Nanobody variants against acetolactate synthase 2 small subunit

The target is the acetolactate synthase 2 small subunit from Sedimenticola: MIYSLHIQARSNPAMLEKILQTSRVRGFTIRSMDVKNSTATQQLKIHLTVESNRPQEQLVTQLNKLPGIDKLTALHAVEEAAPLQKQHSHAISMMYPM

The starting nanobody, numbered sequentially along its chain, is: QVQLQESGGGLVQAGGSLRLSCTTSGFTSSYRTMSWFRQAPGEEREFVGAILVGSGSTDYADSVKGRFTISRDNAKNTFYLQMNSLKTEDTAVYYCARIPLDPSGTYEKVWGQGTQVTVSS

Predicted complex (target, then binder):
Amino acid sequence: MIYSLHIQARSNPAMLEKILQTSRVRGFTIRSMDVKNSTATQQLKIHLTVESNRPQEQLVTQLNKLPGIDKLTALHAVEEAAPLQKQHSHAISMMYPM
Amino acid sequence: QVQLQESGGGLVQAGGSLRLSCTTSGFTSSYRTMSWFRQAPGEEREFVGAILVGSGSTDYADSVKGRFTISRDNAKNTFYLQMNSLKTEDTAVYYCARIPLDPSGTYEKVWGQGTQVTVSS
Repeated sequence: MIYSLHIQARSNPAMLEKILQTSRVRGFTIRSMDVKNSTATQQLKIHLTVESNRPQEQLVTQLNKLPGIDKLTALHAVEEAAPLQKQHSHAISMMYPM
Repeated sequence: QVQLQESGGGLVQAGGSLRLSCTTSGFTSSYRTMSWFRQAPGEEREFVGAILVGSGSTDYADSVKGRFTISRDNAKNTFYLQMNSLKTEDTAVYYCARIPLDPSGTYEKVWGQGTQVTVSS
């Protein structure tokens, strides 16, 4: 399964490392990570795409233990051969929760 | 608006015990977890432990495992952190945090104001 997460976190140099480490240690392979840093709000807006046979809820539970993550949205992402590949480029860059 | 209020902080000698309380106010009973965090001076805030509402399952940071226990009182809408065998490194501001149940898949933390715990040698 491919899962997409939208994360709002504090702008902290170690935050990205903690998110990646948490994902890897829990058996979620990183497919992509798009990070936007807002100096005006001191926030990171992160679009994380991961792959695992494990339930997404296991990753969400572990990420919520990170105090610097203020908000986490589990985006619906379903891998299909043709439409997903076309949308994959679009989804990685442009997919946000409505 | 839901608010969290911690209480029970104070000064205690090393080896002592202290119980913190976290009471929710406002009109909501829907939440997935109640968690405790702490922040020592000059350090980043860190996870202490959590209880899953419903199952009652708990999880703790390695540094406090065996010494700290989270419990709840459903009738009082109150959660507790029992801290035993306290060490000077446990000195911190302790925060409770709540993560609501959200069927839309959004998990936004709601924080309390914090209570100071000081462990003297």

All structures here come from modelling, and the effects on binding are predicted from those structures rather than measured.

Round 1 changes D to F at position 59, in the binder's CDR2, and predicted binding is weaker than for the starting design. D59 forms a salt bridge with target K65, which an uncharged ring cannot replace. The variant has no reliable modelled placement, so the lost charge pair is only a likely explanation. The start remains the running best.

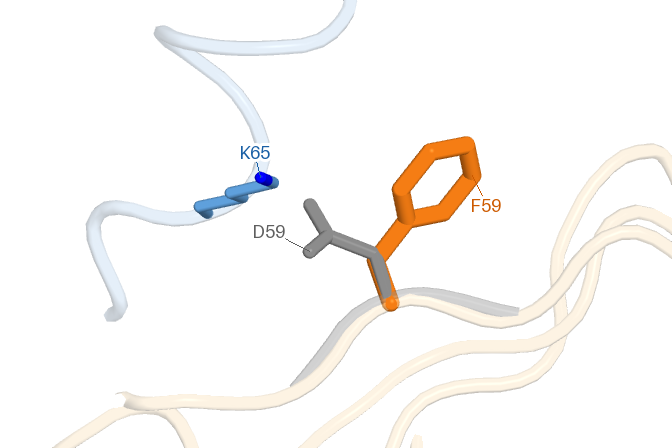
D to F at position 59 near target K65, overlaid on the earlier pose, with the old side chain gray, the new one orange and target residues blue. Only one of the repeated predictions is pictured each time, with dashes for its possible hydrogen bonds; a bond that most other predictions lack is treated as absent in the text.

Round 2 tries G to I at position 105, in CDR3, and comes out behind in the prediction. G105 makes a backbone hydrogen bond with target A74, whereas the isoleucine variant cannot be placed with confidence. A branched side chain may hinder the loop shape that glycine allows.

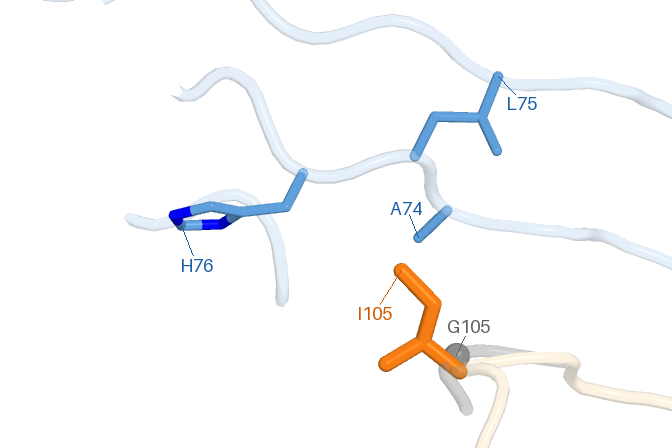
G to I at position 105, with target A74, L75 and H76.

In round 3, K to I at position 109 makes predicted affinity fall sharply. This CDR3 lysine hydrogen bonds to the backbone of target N64, L66 and I69, rests against N64, and pairs its own backbone with that of target D70. Isoleucine has no amino group to offer backbone carbonyls, which probably explains the loss, although the new geometry is uncertain.

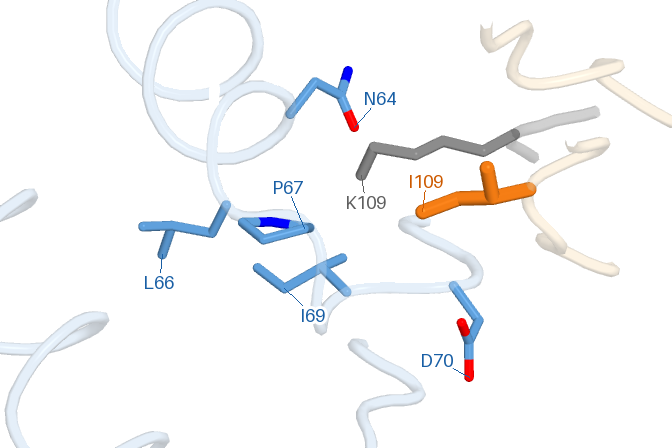
K to I at position 109, overlaid on the earlier pose, with target N64, L66, P67, I69 and D70.

Round 4 changes Y to M at position 107, also in CDR3, and gives a far better predicted binder. Both residues lie against target V60 and L72 and share a backbone hydrogen bond with L72. Flexible methionine might settle more easily between the target's helix and strand here, but the unchanged contacts do not explain the gain. This variant becomes the running best.

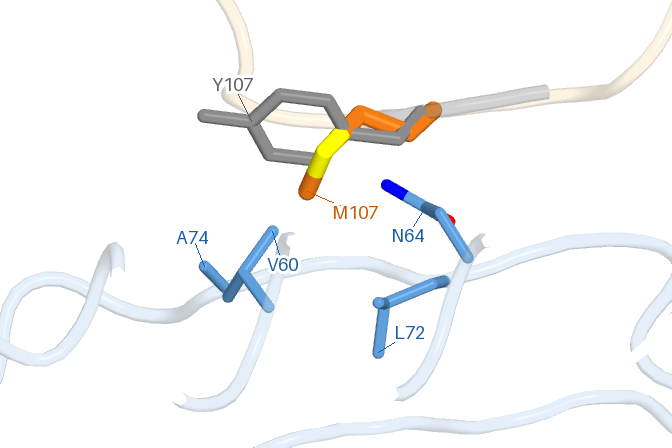
Y to M at position 107, with target V60, N64, L72 and A74.

Round 5 combines T to I at position 106, M to Y at position 107 and K to L at position 109. It comes out far behind the running best in the prediction, with no dependable pose. Beforehand, T106 touches target K71 and hydrogen bonds to target T73, while M107 and K109 hold the contacts already described. Losing the lysine is a plausible cause given round 3, but the three effects cannot be separated.

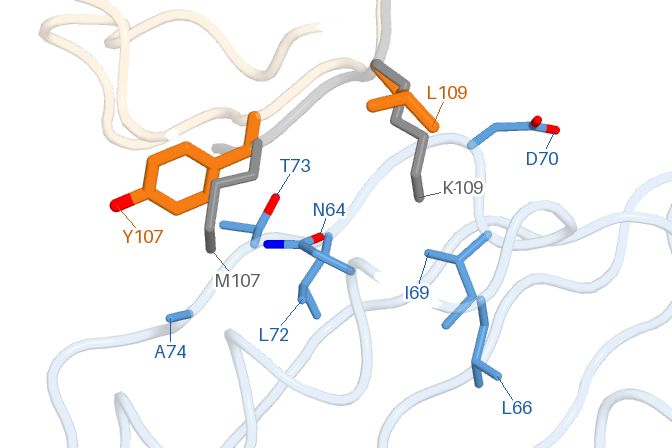
M to Y at position 107 and K to L at position 109, overlaid on the earlier pose, with target N64, L66, I69, D70 and L72 to A74.

With S to T at position 104 in round 6, predicted binding is about the same. The serine only grazes target T73 and A74, and threonine grazes T73, so the added methyl group seems to have little to do. The running best keeps S104.

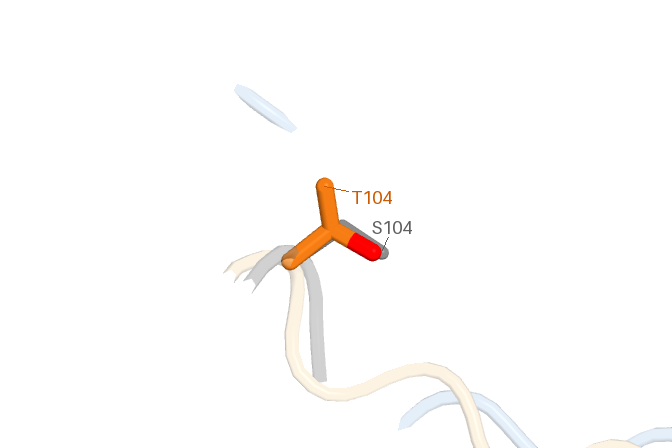
S to T at position 104, with the old binder overlaid on the new pose and no target residue close enough to show.

Round 7 tries D to Y at position 59, which is predicted to bind worse. Tyrosine leans on target T61 and K65 but gives up the salt bridge to K65. The added surface contact apparently does not repay the lost charge pairing.

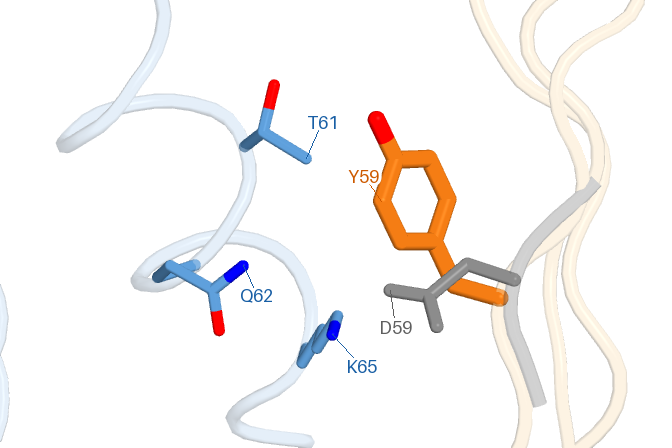
D to Y at position 59, with target T61, Q62 and K65.

Round 8 brings together S to D at position 30 and R to D at position 32, both in CDR1, and P to S at position 100, in CDR3. Predicted affinity rises. None of these positions touches the target consistently before or after, but the binder shifts and its T106 stops resting on target K71. A more negative CDR1 or a less constrained CDR3 could matter, though the contacts offer no explanation and no single change can take the credit. All three are carried into the running best.

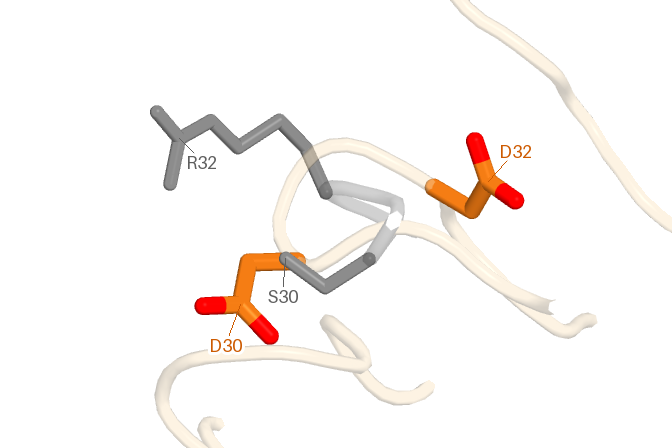
S to D at position 30 and R to D at position 32, with no target residue close enough to show.

In round 9, M to K at position 107 yields a poorer predicted binder. The binder moves, and lysine forms a salt bridge with target E57 while keeping the contact with target V60 and the backbone bond to target L72. It loses methionine's packing against L72, which suggests that covering this nonpolar patch is worth more than the new charge pair.

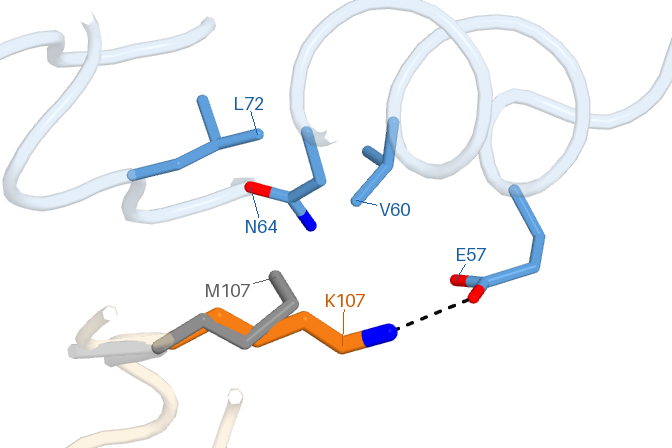
M to K at position 107, with target E57, V60, N64 and L72.

Round 10 changes M to L at position 107, and predicted binding is weaker. Leucine keeps both the packing and the backbone bond with target L72 but no longer reaches target V60, while binder T106 regains its contact with target K71. Being hydrophobic appears insufficient here, and the shorter, branched side chain may be unable to span the patch.

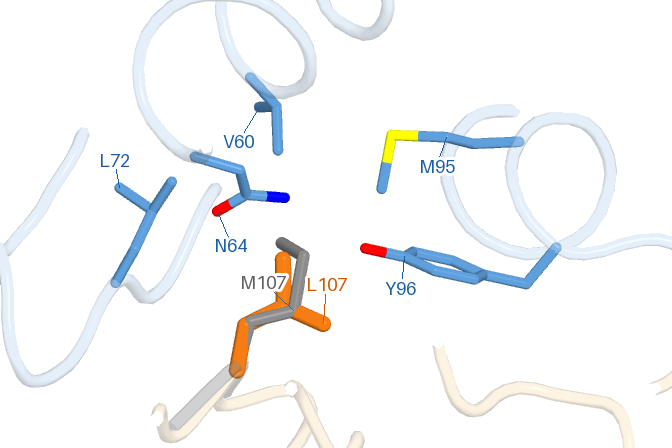
M to L at position 107, the old binder overlaid on the new pose, with target V60, N64, L72, M95 and Y96.

Round 11 changes M to Y at position 107 and comes out ahead in the prediction. Tyrosine keeps the same contacts with target V60 and L72, and binder G105 picks up the backbone bond to target A74 seen in the starting design. The preference is the reverse of round 4, so the changes from round 8 seem to alter which side chain fits best. Y107 joins the running best.

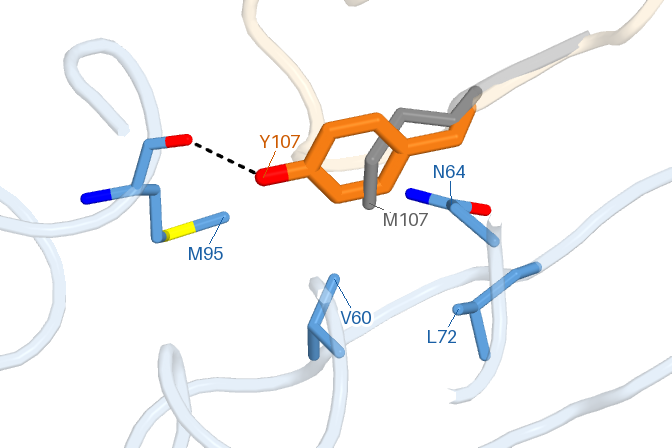
M to Y at position 107, with target V60, N64, L72 and M95.

Round 12, D to L at position 59, is predicted to bind far worse. Leucine still touches target K65, but the salt bridge is gone and the binder sits differently. Phenylalanine, tyrosine and leucine all fall short of aspartate, which points to the negative charge as the useful feature.

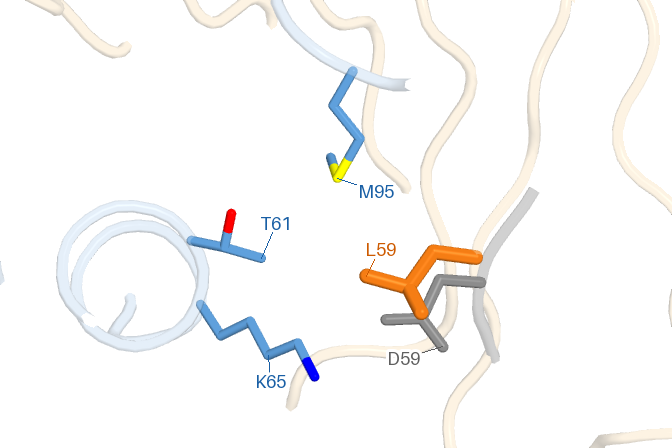
D to L at position 59, with target T61, K65 and M95.

In round 13, S to D at position 104 leaves predicted affinity essentially level. Either residue just brushes target T73. As with threonine, a small polar substitute seems to be tolerated at this edge of the site, and the running best is unchanged.

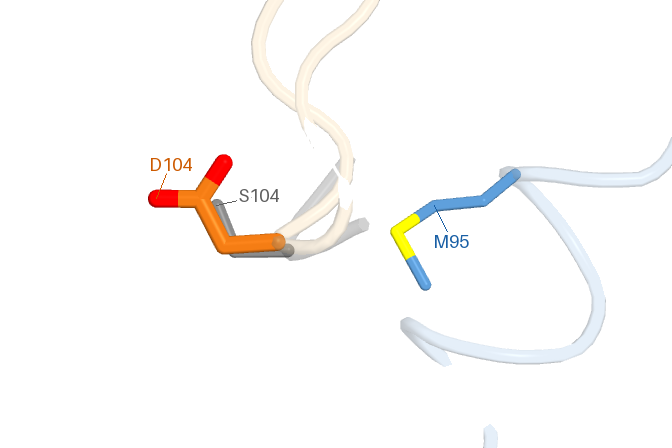
S to D at position 104, with target M95.

Round 14 changes L to E at position 101, in CDR3, and predicted affinity falls. Leucine makes only glancing contact with target Y96, and glutamate makes no lasting contact as the binder shifts. So faint a contact hardly explains the result, and an effect on the loop's shape or charge is possible.

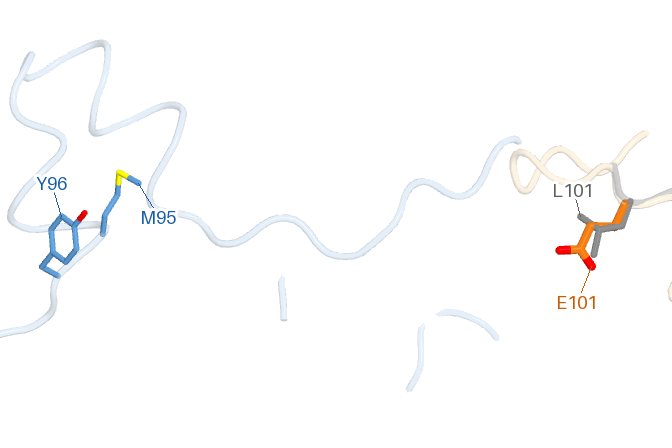
L to E at position 101, with target M95 and Y96.

Round 15 tries Y to T at position 31, in CDR1, and roughly ties in the prediction. Tyrosine lies against target Y96 and P97, while threonine has no steady partner. That packing therefore seems to contribute little, although Y31 stays in the running best.

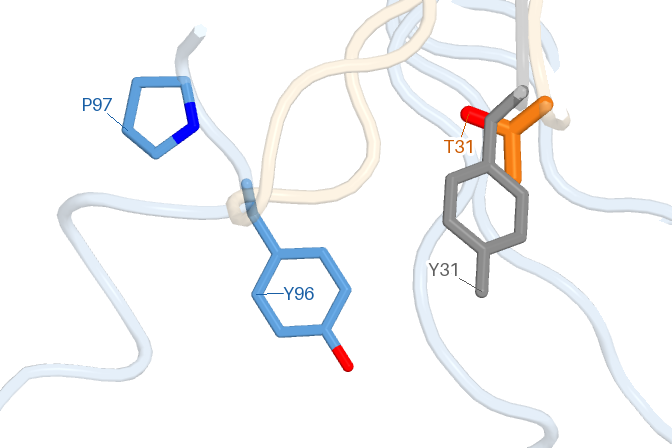
Y to T at position 31, with target Y96 and P97.

For P to Q at position 103 in round 16, predicted binding hardly moves. Neither residue holds a contact with the target, and CDR3 does not appear to depend on proline's rigidity at this spot. The change is not kept.

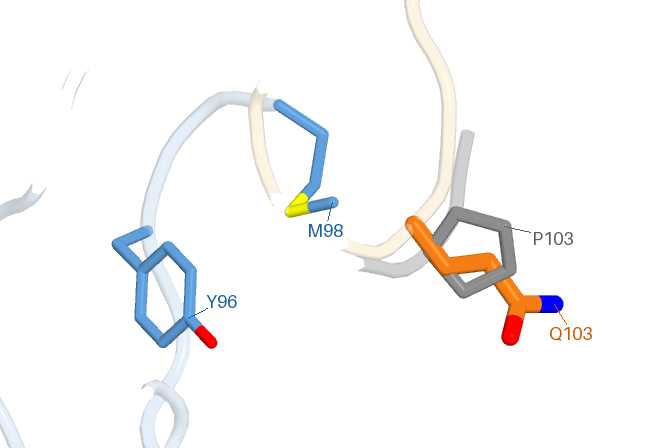
P to Q at position 103, with target Y96 and M98.

Round 17 combines D to Y at position 102, E to W at position 108 and K to M at position 109. The result is a far poorer predicted binder whose placement is unresolved. In the running best, D102 has no regular target contact, E108 lies against target K71, and K109 bonds to the backbone of target N64, L66, I69 and D70. Methionine resembles lysine in shape but lacks its amino group. That fits the other losses involving position 109, though the accompanying changes may also contribute.

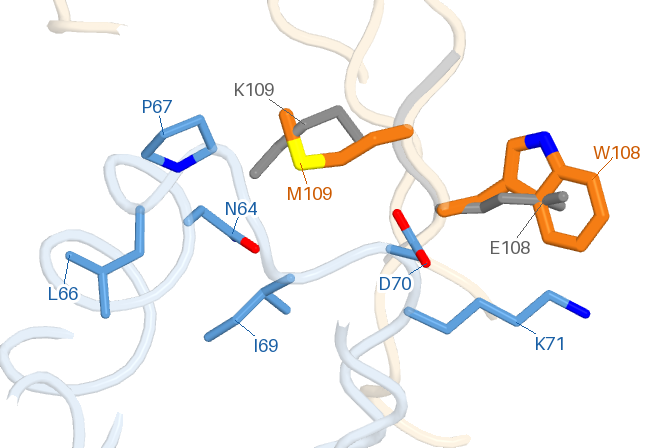
E to W at position 108 and K to M at position 109, overlaid on the earlier pose, with target N64, L66, P67, I69, D70 and K71.

Round 18 changes T to W at position 33, in CDR1, and is predicted to bind about equally well. Threonine has no consistent target contact, whereas tryptophan reaches target M94 in a shifted pose. A new contact evidently need not bring a net gain, and T33 stays.

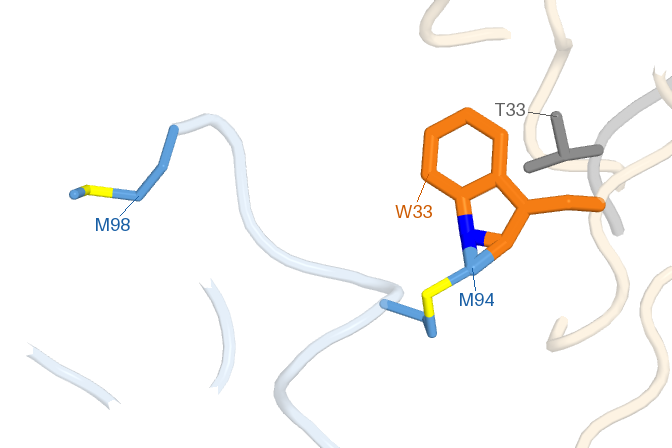
T to W at position 33, with target M94 and M98.

In round 19, Y to W at position 107 comes out behind in the prediction. Tryptophan keeps the contacts with target V60 and L72, including the backbone bond, and also touches target N64. The binder repositions, bringing its T33 and L52 against target Y96. These added contacts do not explain the loss, but the larger ring may push the binder into a less favorable fit.

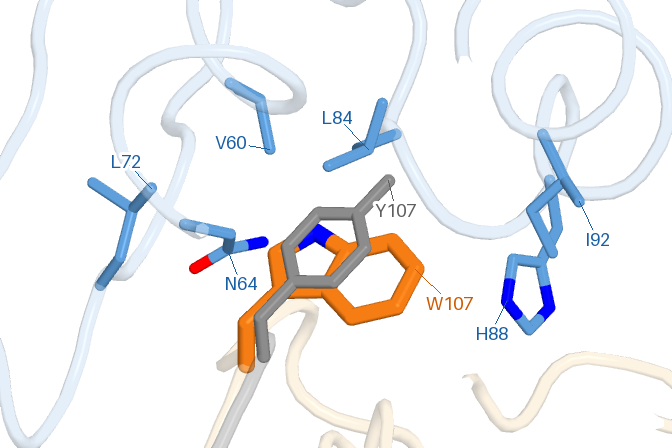
Y to W at position 107, the old binder overlaid on the new pose, with target V60, N64, L72, L84, H88 and I92.

The best design overall comes from round 11 and is predicted to bind far better than the start. With position 107 back at tyrosine, it differs only by S to D at position 30, R to D at position 32 and P to S at position 100. Its modelled interface is confident, and its sequence is: QVQLQESGGGLVQAGGSLRLSCTTSGFTSDYDTMSWFRQAPGEEREFVGAILVGSGSTDYADSVKGRFTISRDNAKNTFYLQMNSLKTEDTAVYYCARISLDPSGTYEKVWGQGTQVTVSS

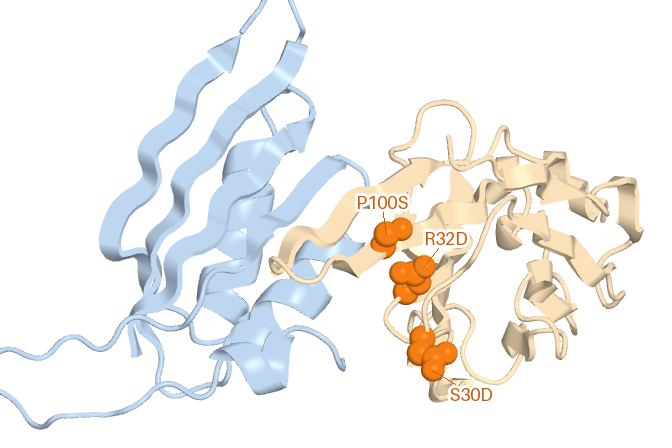
The whole final complex, with the target pale blue, the binder pale orange and the side chains that differ from the start as orange spheres.

Against this target, the predictions favor a CDR3 that runs along the target strand from D70 to A74, making backbone hydrogen bonds through binder G105, Y107 and K109. They favor glycine at 105 and, strongly, lysine at 109, whose amino group can reach the backbone of target N64, L66 and I69. Position 107 does best with a side chain that covers both target V60 and L72: tyrosine when D30, D32 and S100 are present, methionine in the starting background. Those three residues help as a set, without steady contacts of their own.

Outside CDR3, the predictions favor aspartate at binder position 59, opposite target K65. The modelled framework also sets F37, R45, F47 and W111 against the patch formed by target K65 and P67, and pairs binder E44 with target K18, although no round tests these positions. Binder positions 31, 33, 103 and 104 tolerate the changes tried without predicted benefit. The changes to avoid, by these predictions, are hydrophobic or aromatic replacements for D59, nonpolar replacements for K109, isoleucine at 105, glutamate at 101, and lysine, leucine or tryptophan at 107.